The target is a DUF3592 domain-containing protein from the bacterial candidate phyla, possibly just one domain of it: MALVALAVVYVVEDVLVRYRMRRAETEVMGAETFYYATLRKDGRVEIFWDQPQTEICVRSLLPHAGYRPCWYARRSPVRTIG

The starting binder is a nanobody, numbered sequentially along the chain shown: EVQLVESGGGLVQPGGSLRLSCAASGGTSSSYIMGWFRQAPGKEREFVAAIDPKIRGKAYADSVKGRFTISADNSKNTAYLQMNSLKPEDTAVYYCAKSSYGGPFDWGQGTLVTVSS

Backbone model:
């Protein structure tokens, strides 16, 4: 099954990410801007453009060390509260 | 409640260096990020640097890479920002920040850094 291959990719990438962090490489982690939004009862979305937020992420394909990948964080620039 | 105390701000000439410190207390999470943001007059607050002390992961804004270095002393719950090769455009109020993973940042009171001749 493809699940075993995915698990192998995860483990290999996790080892590499943690190794690079211990070497103090500056390109292992990044920061992505996002904004909160609320869904109003009338169905409109209110985005708080005046309150930019920052998510720290890992520059990898899969999530590691409790962080989401930066490519994935970048694709979620508006996040609904609730 | 998280309490954040910044120190080290001041006036420095262009090309100079400063080291900011931030001591954190009152948090309940063993998994956290500490970092620095800054806000220049008339501008939005912007990200500068962050560190996850548990895994020694670091992130920097492109505008400060190579000039600023973030570090942490886990035994003192303290983060440091070494700022080298300072430019007038680095002038801002620098805020220490702390966040649980996935949570919003909590902010300190800020320390003024002025880079001017």
């Amino acid at each position: 099954m493809a699940l075993v291959a995915l698990a192998v990719v995860y483990v290999v990438e996790d080892v590499l990410v943690r190794y690079r962090m211990r070497r103090a490489e500056t390109e292992v982690m990044g920061a992505e801007t996002f904004y909160y939004a609320t869904l109003r009862k009338d169905g409109r979305v209110e985005i708080f453009w005046d309150q930019p937020q920052t998510e720290i992420c890992v520059r990898s394909l899969l999530p590691h060390a409790g962080y989401r990948p930066c490519w994935y964080a970048r694709r979620s620039p508006v996040r609904t509260i609730g | 409640e998280v309490q954040l105390v910044e120190s080290g701000g001041g006036l420095v000439q262009p090309g100079g260096s400063l080291r900011l410190s931030c001591a954190a207390s009152g948090g309940t999470s063993s998994s956290y990020i500490m970092g620095w943001f800054r806000q220049a007059p008339g501008k939005e607050r912007e990200f500068v640097a962050a560190i996850d002390p548990k895994i020694r992961g670091k992130a920097y804004a492109d505008s400060v890479k190579g000039r600023f270095t973030i570090s942490a002393d886990n035994s003192k719950n303290t983060a440091y920002l070494q700022m080298n090769s300072l430019k007038p455009e680095d002038t801002a109020v620098y805020y220490c920040a702390k966040s649980s993973y996935g949570g919003p940042f909590d902010w300190g009171q800020g320390t003024l850094v002025t880079v001017s001749s």

The site combines target strand residues M29 to A31 and T54 to I56, a helix bearing M21 and R22, and loops that include A24 to E27 and A65 to Y67. The binder meets it with its framework and its three variable loops, CDR1, CDR2 and CDR3. All structures and binding outcomes here are computed predictions rather than measurements. Each mutant is made from the running best, initially the starting binder, and compared with it.

## Mutant 1: I33L, A50D, D52E

The changes are I to L at position 33 in CDR1, with A to D at 50 and D to E at 52 in CDR2. Binder I33 rests against target I56 and Y67, A50 against I56, and D52 hydrogen-bonds to Y67. Against the running best, this mutant is predicted to lose heavily on binding. It cannot be placed reliably on the target. A charge beside hydrophobic I56 may be costly, but no change is isolated.

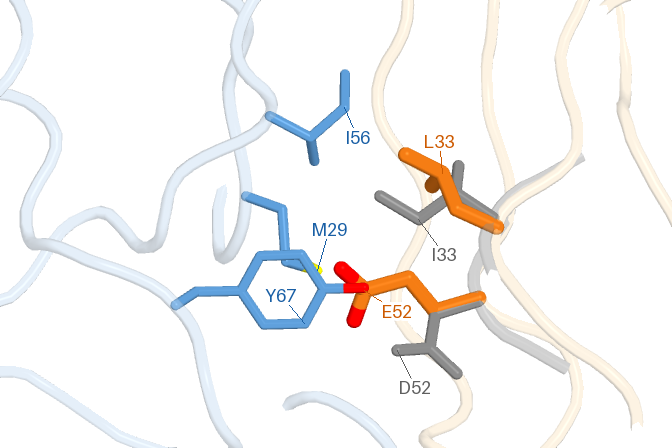
I33L and D52E are overlaid on the earlier pose, with old side chains gray, new ones orange, and target M29, I56 and Y67 blue. In every panel, a dashed line is a polar contact in that particular model; the description keeps to bonds found in a majority of the models.

## Mutant 2: D52E, R56Y, K58R

CDR2 receives D to E at position 52, R to Y at 56 and K to R at 58. Binder D52 bonds to target Y67, while R56 grazes target M21 and K58 grazes T26 and M29. Predicted binding is greatly weakened, and no dependable complex emerges. The longer glutamate may misplace the hydrogen bond, though the other changes could equally be responsible.

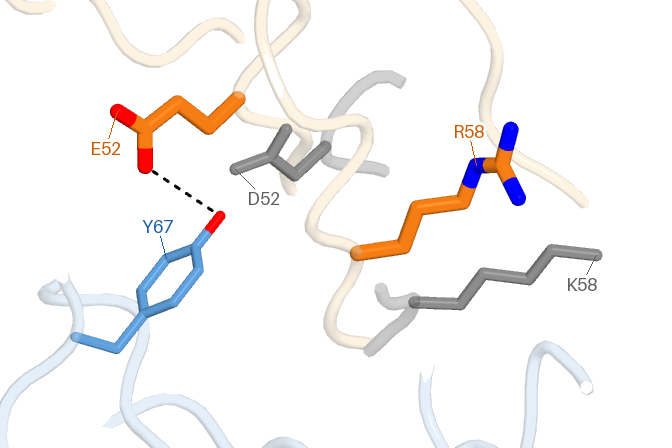
D52E and K58R are shown with target Y67.

## Mutant 3: A50G, R56I, F105Y

Here we have A to G at position 50, R to I at 56 and F to Y at 105 in CDR3. Binder A50 lies against target I56, while R56 and F105 brush target M21 and T54, respectively. Given these changes, the binder is expected to bind far worse. Its position becomes uncertain, so contacts cannot tell us which change matters.

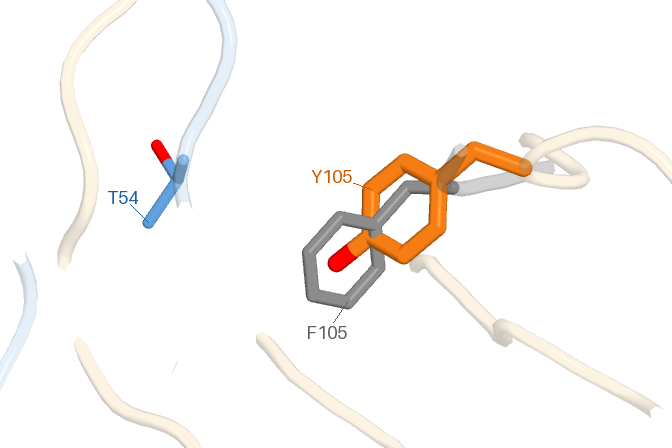
F105Y is overlaid on the earlier pose beside target T54.

## Mutant 4: A50S, P104N, F105L

This mutant combines A to S at position 50, P to N at 104 and F to L at 105. Binder A50 meets target I56, P104 has no stable partner, and F105 skims target T54. Predicted affinity is severely compromised, with no trustworthy placement. Serine may suit the nonpolar patch poorly, or CDR3 may change shape.

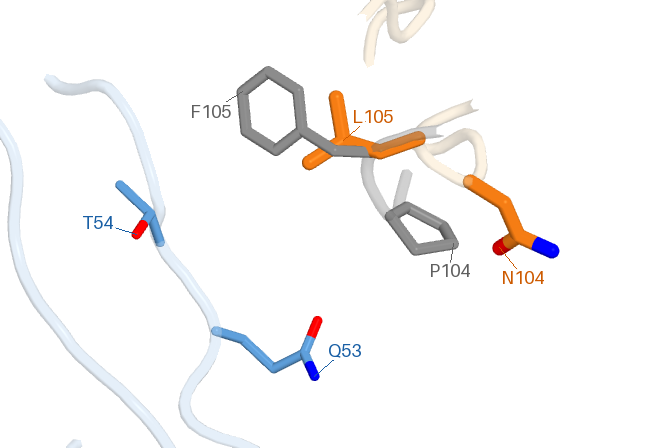
F105L and P104N are overlaid on the earlier pose with target Q53 and T54.

## Mutant 5: I33Y, G57N, Y101M

The changes are I to Y at position 33, G to N at 57 and Y to M at 101. Binder I33 contacts target I56 and Y67, G57 grazes M21 and M29, and Y101 leans on Y67. Against the running best, the mutant loses by a wide margin in predicted binding. Its contacts are unresolved, but larger residues at 33 and 57 could crowd the interface.

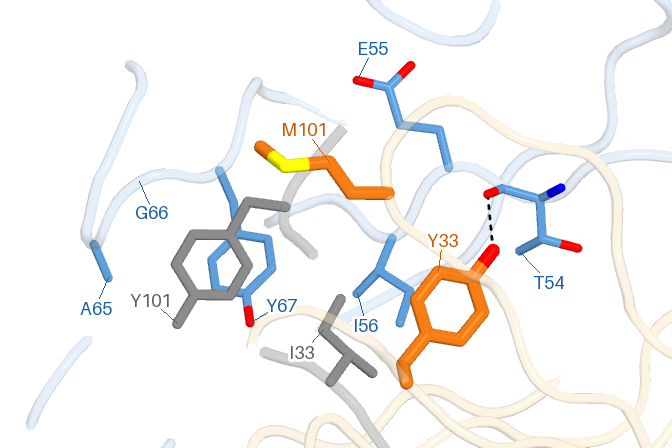
I33Y and Y101M appear with target T54 to I56 and A65 to Y67.

## Mutant 6: F105V

The only change is F to V at position 105, where phenylalanine lightly touches target T54. The prediction is much weaker binding, without a reliable arrangement. So slight a contact hardly explains the loss. Perhaps the phenylalanine supports the shape of CDR3.

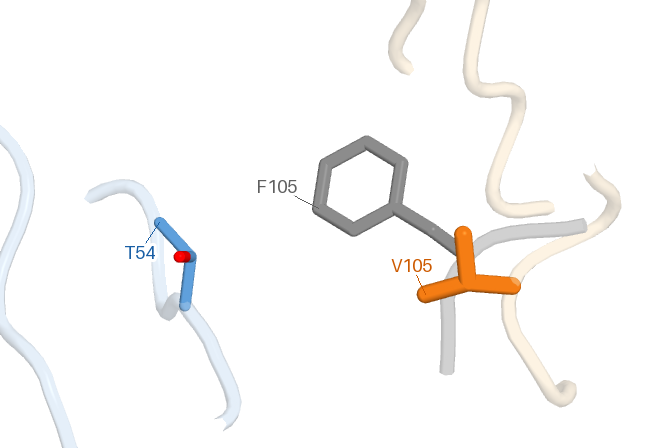
F105V is overlaid on the earlier pose near target T54.

## Mutant 7: P104N

Now P to N at position 104 comes alone, replacing a proline with no persistent target contact. With this change, the binder is expected to bind about as well as before, and it is not kept. N104 just reaches target Q53. This tolerance suggests that mutant 4 suffers from its other changes or their combination.

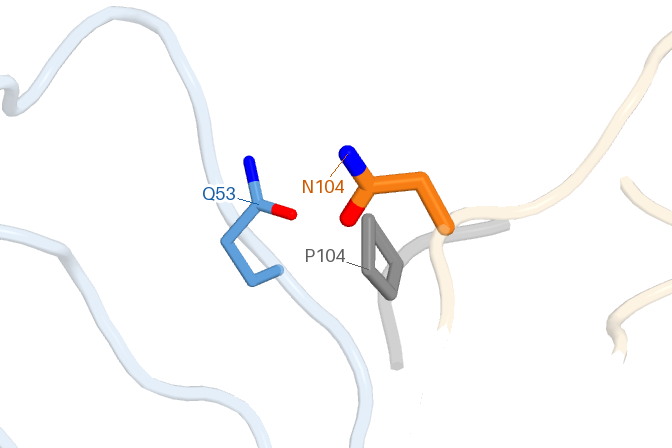
P104N is shown with target Q53.

## Mutant 8: Y101W

The change is Y to W at position 101, whose tyrosine lies against target Y67. Predicted affinity is essentially unaltered, and tyrosine stays. W101 makes no lasting target contact, which suggests that the original ring contact contributes little.

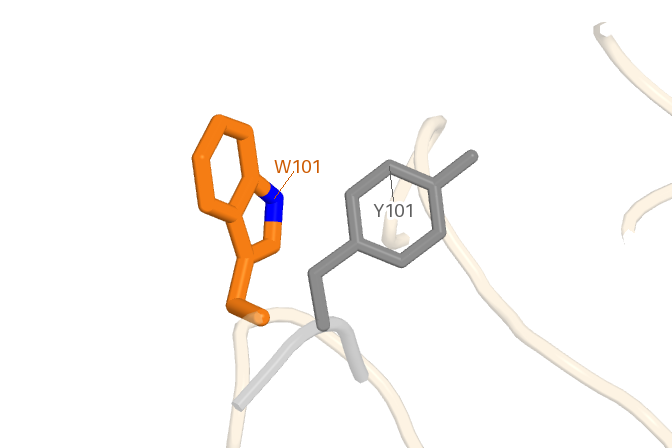
Y101W is shown with the old binder laid onto the new pose.

## Mutant 9: G57L

Consider G to L at position 57, where glycine sits at the edge of target M21 and M29. Against the running best, this change is predicted to lose badly on binding. No convincing complex forms. Leucine generally suits methionine neighbours, so the likely problem is limited room or a backbone shape that needs glycine.

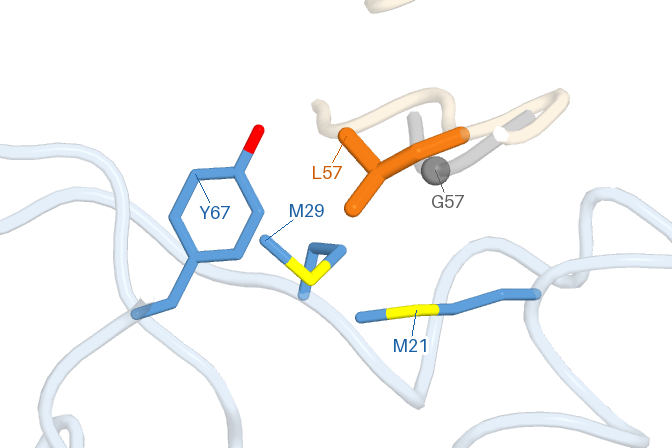
G57L appears with target M21, M29 and Y67.

## Mutant 10: D52M, G57L, A59I

CDR2 takes D to M at position 52, G to L at 57 and A to I at 59. Binder D52 bonds to target Y67, G57 brushes M21 and M29, and A59 nestles against M29, G30 and I56. Computed binding is sharply weakened, and the placement is uncertain. G57L already does this alone, so we learn little about the other changes.

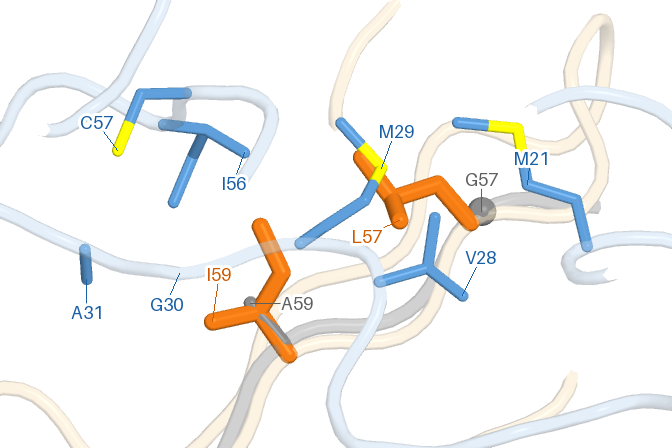
A59I and G57L are overlaid on the earlier pose near target M21, M29, G30 and I56.

## Mutant 11: F105I

The change F to I at position 105 replaces the ring that skims target T54. Given isoleucine, the binder is expected to bind far worse. It finds no dependable position. As with valine, hydrophobic character alone seems unable to replace phenylalanine's size and shape.

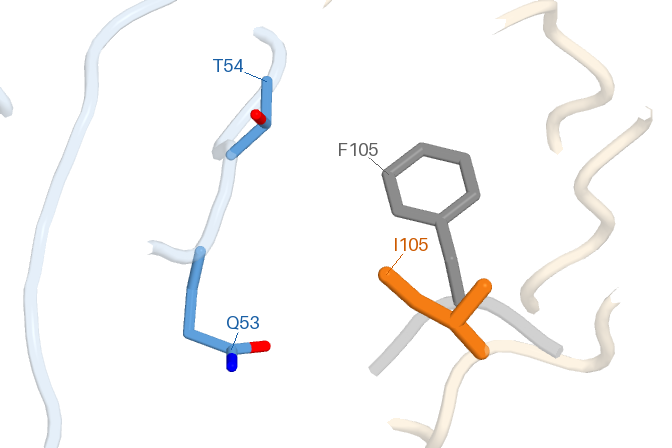
F105I is overlaid on the earlier pose with target Q53 and T54.

## Mutant 12: A50L, G57Y, P104Q

The changes are A to L at position 50, G to Y at 57 and P to Q at 104. Binder A50 touches target I56, G57 grazes M21 and M29, and P104 lacks a regular partner. Predicted affinity is heavily compromised, and the new contacts cannot be read. Added bulk at 50 or 57 is a plausible cause.

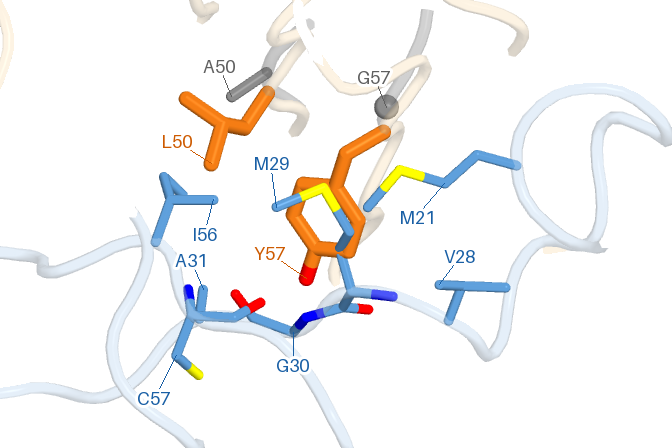
G57Y and A50L are overlaid on the earlier pose near target M21, M29 and I56.

## Mutant 13: I55L

Next is I to L at position 55 in CDR2, where isoleucine contacts target M21, A65 and Y67. Against the running best, this change is predicted to win on binding, and it is carried forward. Of those partners, L55 keeps only M21, so the contacts do not explain the gain. Moving the side chain's branch away from the backbone may let the loop settle more comfortably.

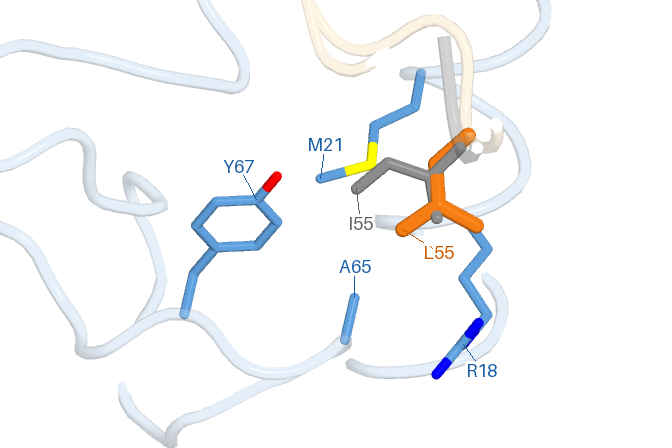
I55L is shown with target R18, M21, A65 and Y67.

## Mutant 14: F105V

With L55 in place, the change is again F to V at position 105, whose ring now brushes target T54 and I56. Modelled binding is greatly weakened relative to the running best. The complex is again unresolved, suggesting that the need for phenylalanine persists.

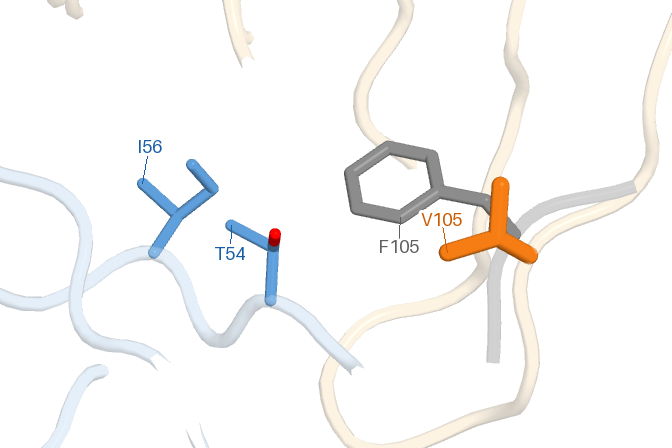
F105V is overlaid on the earlier pose beside target T54 and I56.

## Mutant 15: I33L, P53T, R56G

This mutant has I to L at position 33, P to T at 53 and R to G at 56. Binder I33 rests against target I56 and Y67, P53 has no stable contact, and R56 grazes target M21 and R22. Given these changes, the binder is expected to bind far better, and it becomes the running best.

L33 keeps the same partners, T53 still has no stable contact, and G56 brushes target M21 and A24. The gains appear elsewhere. Backbone hydrogen bonds now join binder L55 to target R22 and binder G102 to target I56, while binder K58 settles against target A24. Removing a proline and adding a glycine may free CDR2 to fit the helix, but no single change can take the credit. I33L also occurs in mutant 1, a reminder that a group's outcome does not describe each member.

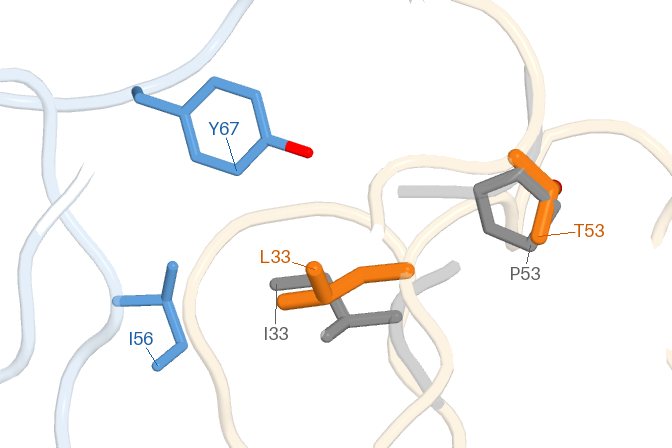
I33L and P53T appear with target I56 and Y67.

## Mutant 16: L55G

The change is L to G at position 55, where leucine lies against target M21 and bonds through its backbone to target R22. Predicted affinity is severely compromised, so leucine stays. The mutant has no reliable placement. Glycine could in principle make the same backbone bond, so the likely cost is lost hydrophobic contact or excess flexibility in a run of three glycines.

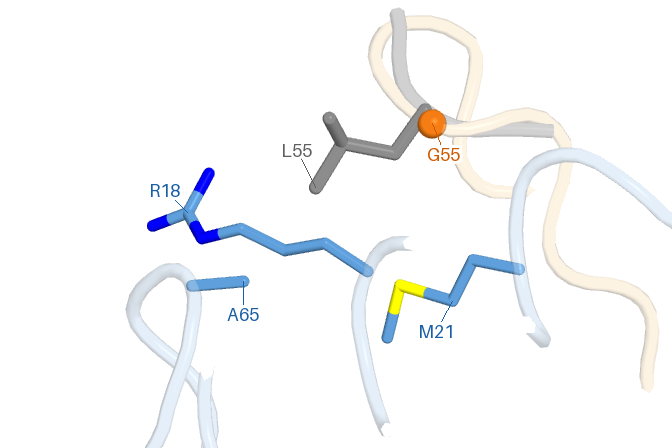
L55G is overlaid on the earlier pose with target R18, M21 and A65.

## What this target wants

The best design overall is mutant 15, which carries I33L, P53T, I55L and R56G and is predicted to bind far better than the start: EVQLVESGGGLVQPGGSLRLSCAASGGTSSSYLMGWFRQAPGKEREFVAAIDTKLGGKAYADSVKGRFTISADNSKNTAYLQMNSLKPEDTAVYYCAKSSYGGPFDWGQGTLVTVSS

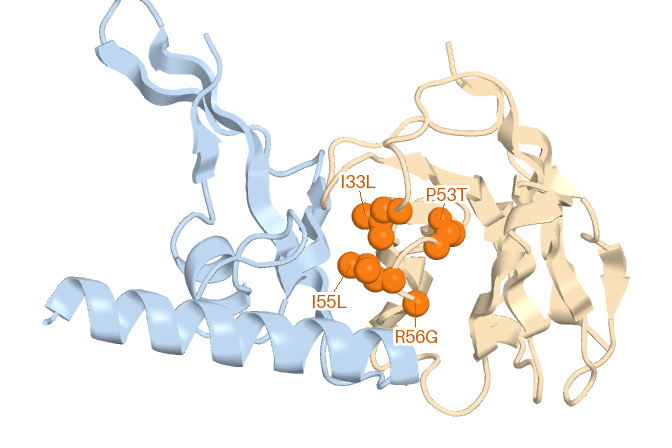
The final complex shows the target in pale blue and the binder in pale orange, with changed side chains as orange spheres.

In this confidently modelled interface, the predictions favor nonpolar cover for the target strands. Binder L33, F47 and A50 meet target I56, F37 and F47 meet target T54, and A59 meets target M29 and G30. Target Y67 receives hydrophobic contact from binder L33 and a hydrogen bond with D52. Elsewhere in the framework, Y60 rests on target T26, E44 on target P52, and K65 forms a salt bridge with target E27.

At the target helix, the predictions favor leucine at binder position 55 against M21, within a loop carrying T53, G56 and G57. Backbone pairing accompanies this fit, from binder L55, G57 and G102 to target R22, M21 and I56, respectively.

The clearest changes to avoid are glycine at 55, leucine at 57, and valine or isoleucine at 105. Replacements at 50, 52 and 59 appear only in losing combinations, so keeping them unchanged is prudent but less firmly supported. W101 and N104 are each tolerated in the starting binder without predicted gain. Light contact does not make a residue expendable: G57 and F105 scarcely reach the target at the start, yet the predictions strongly favor keeping both.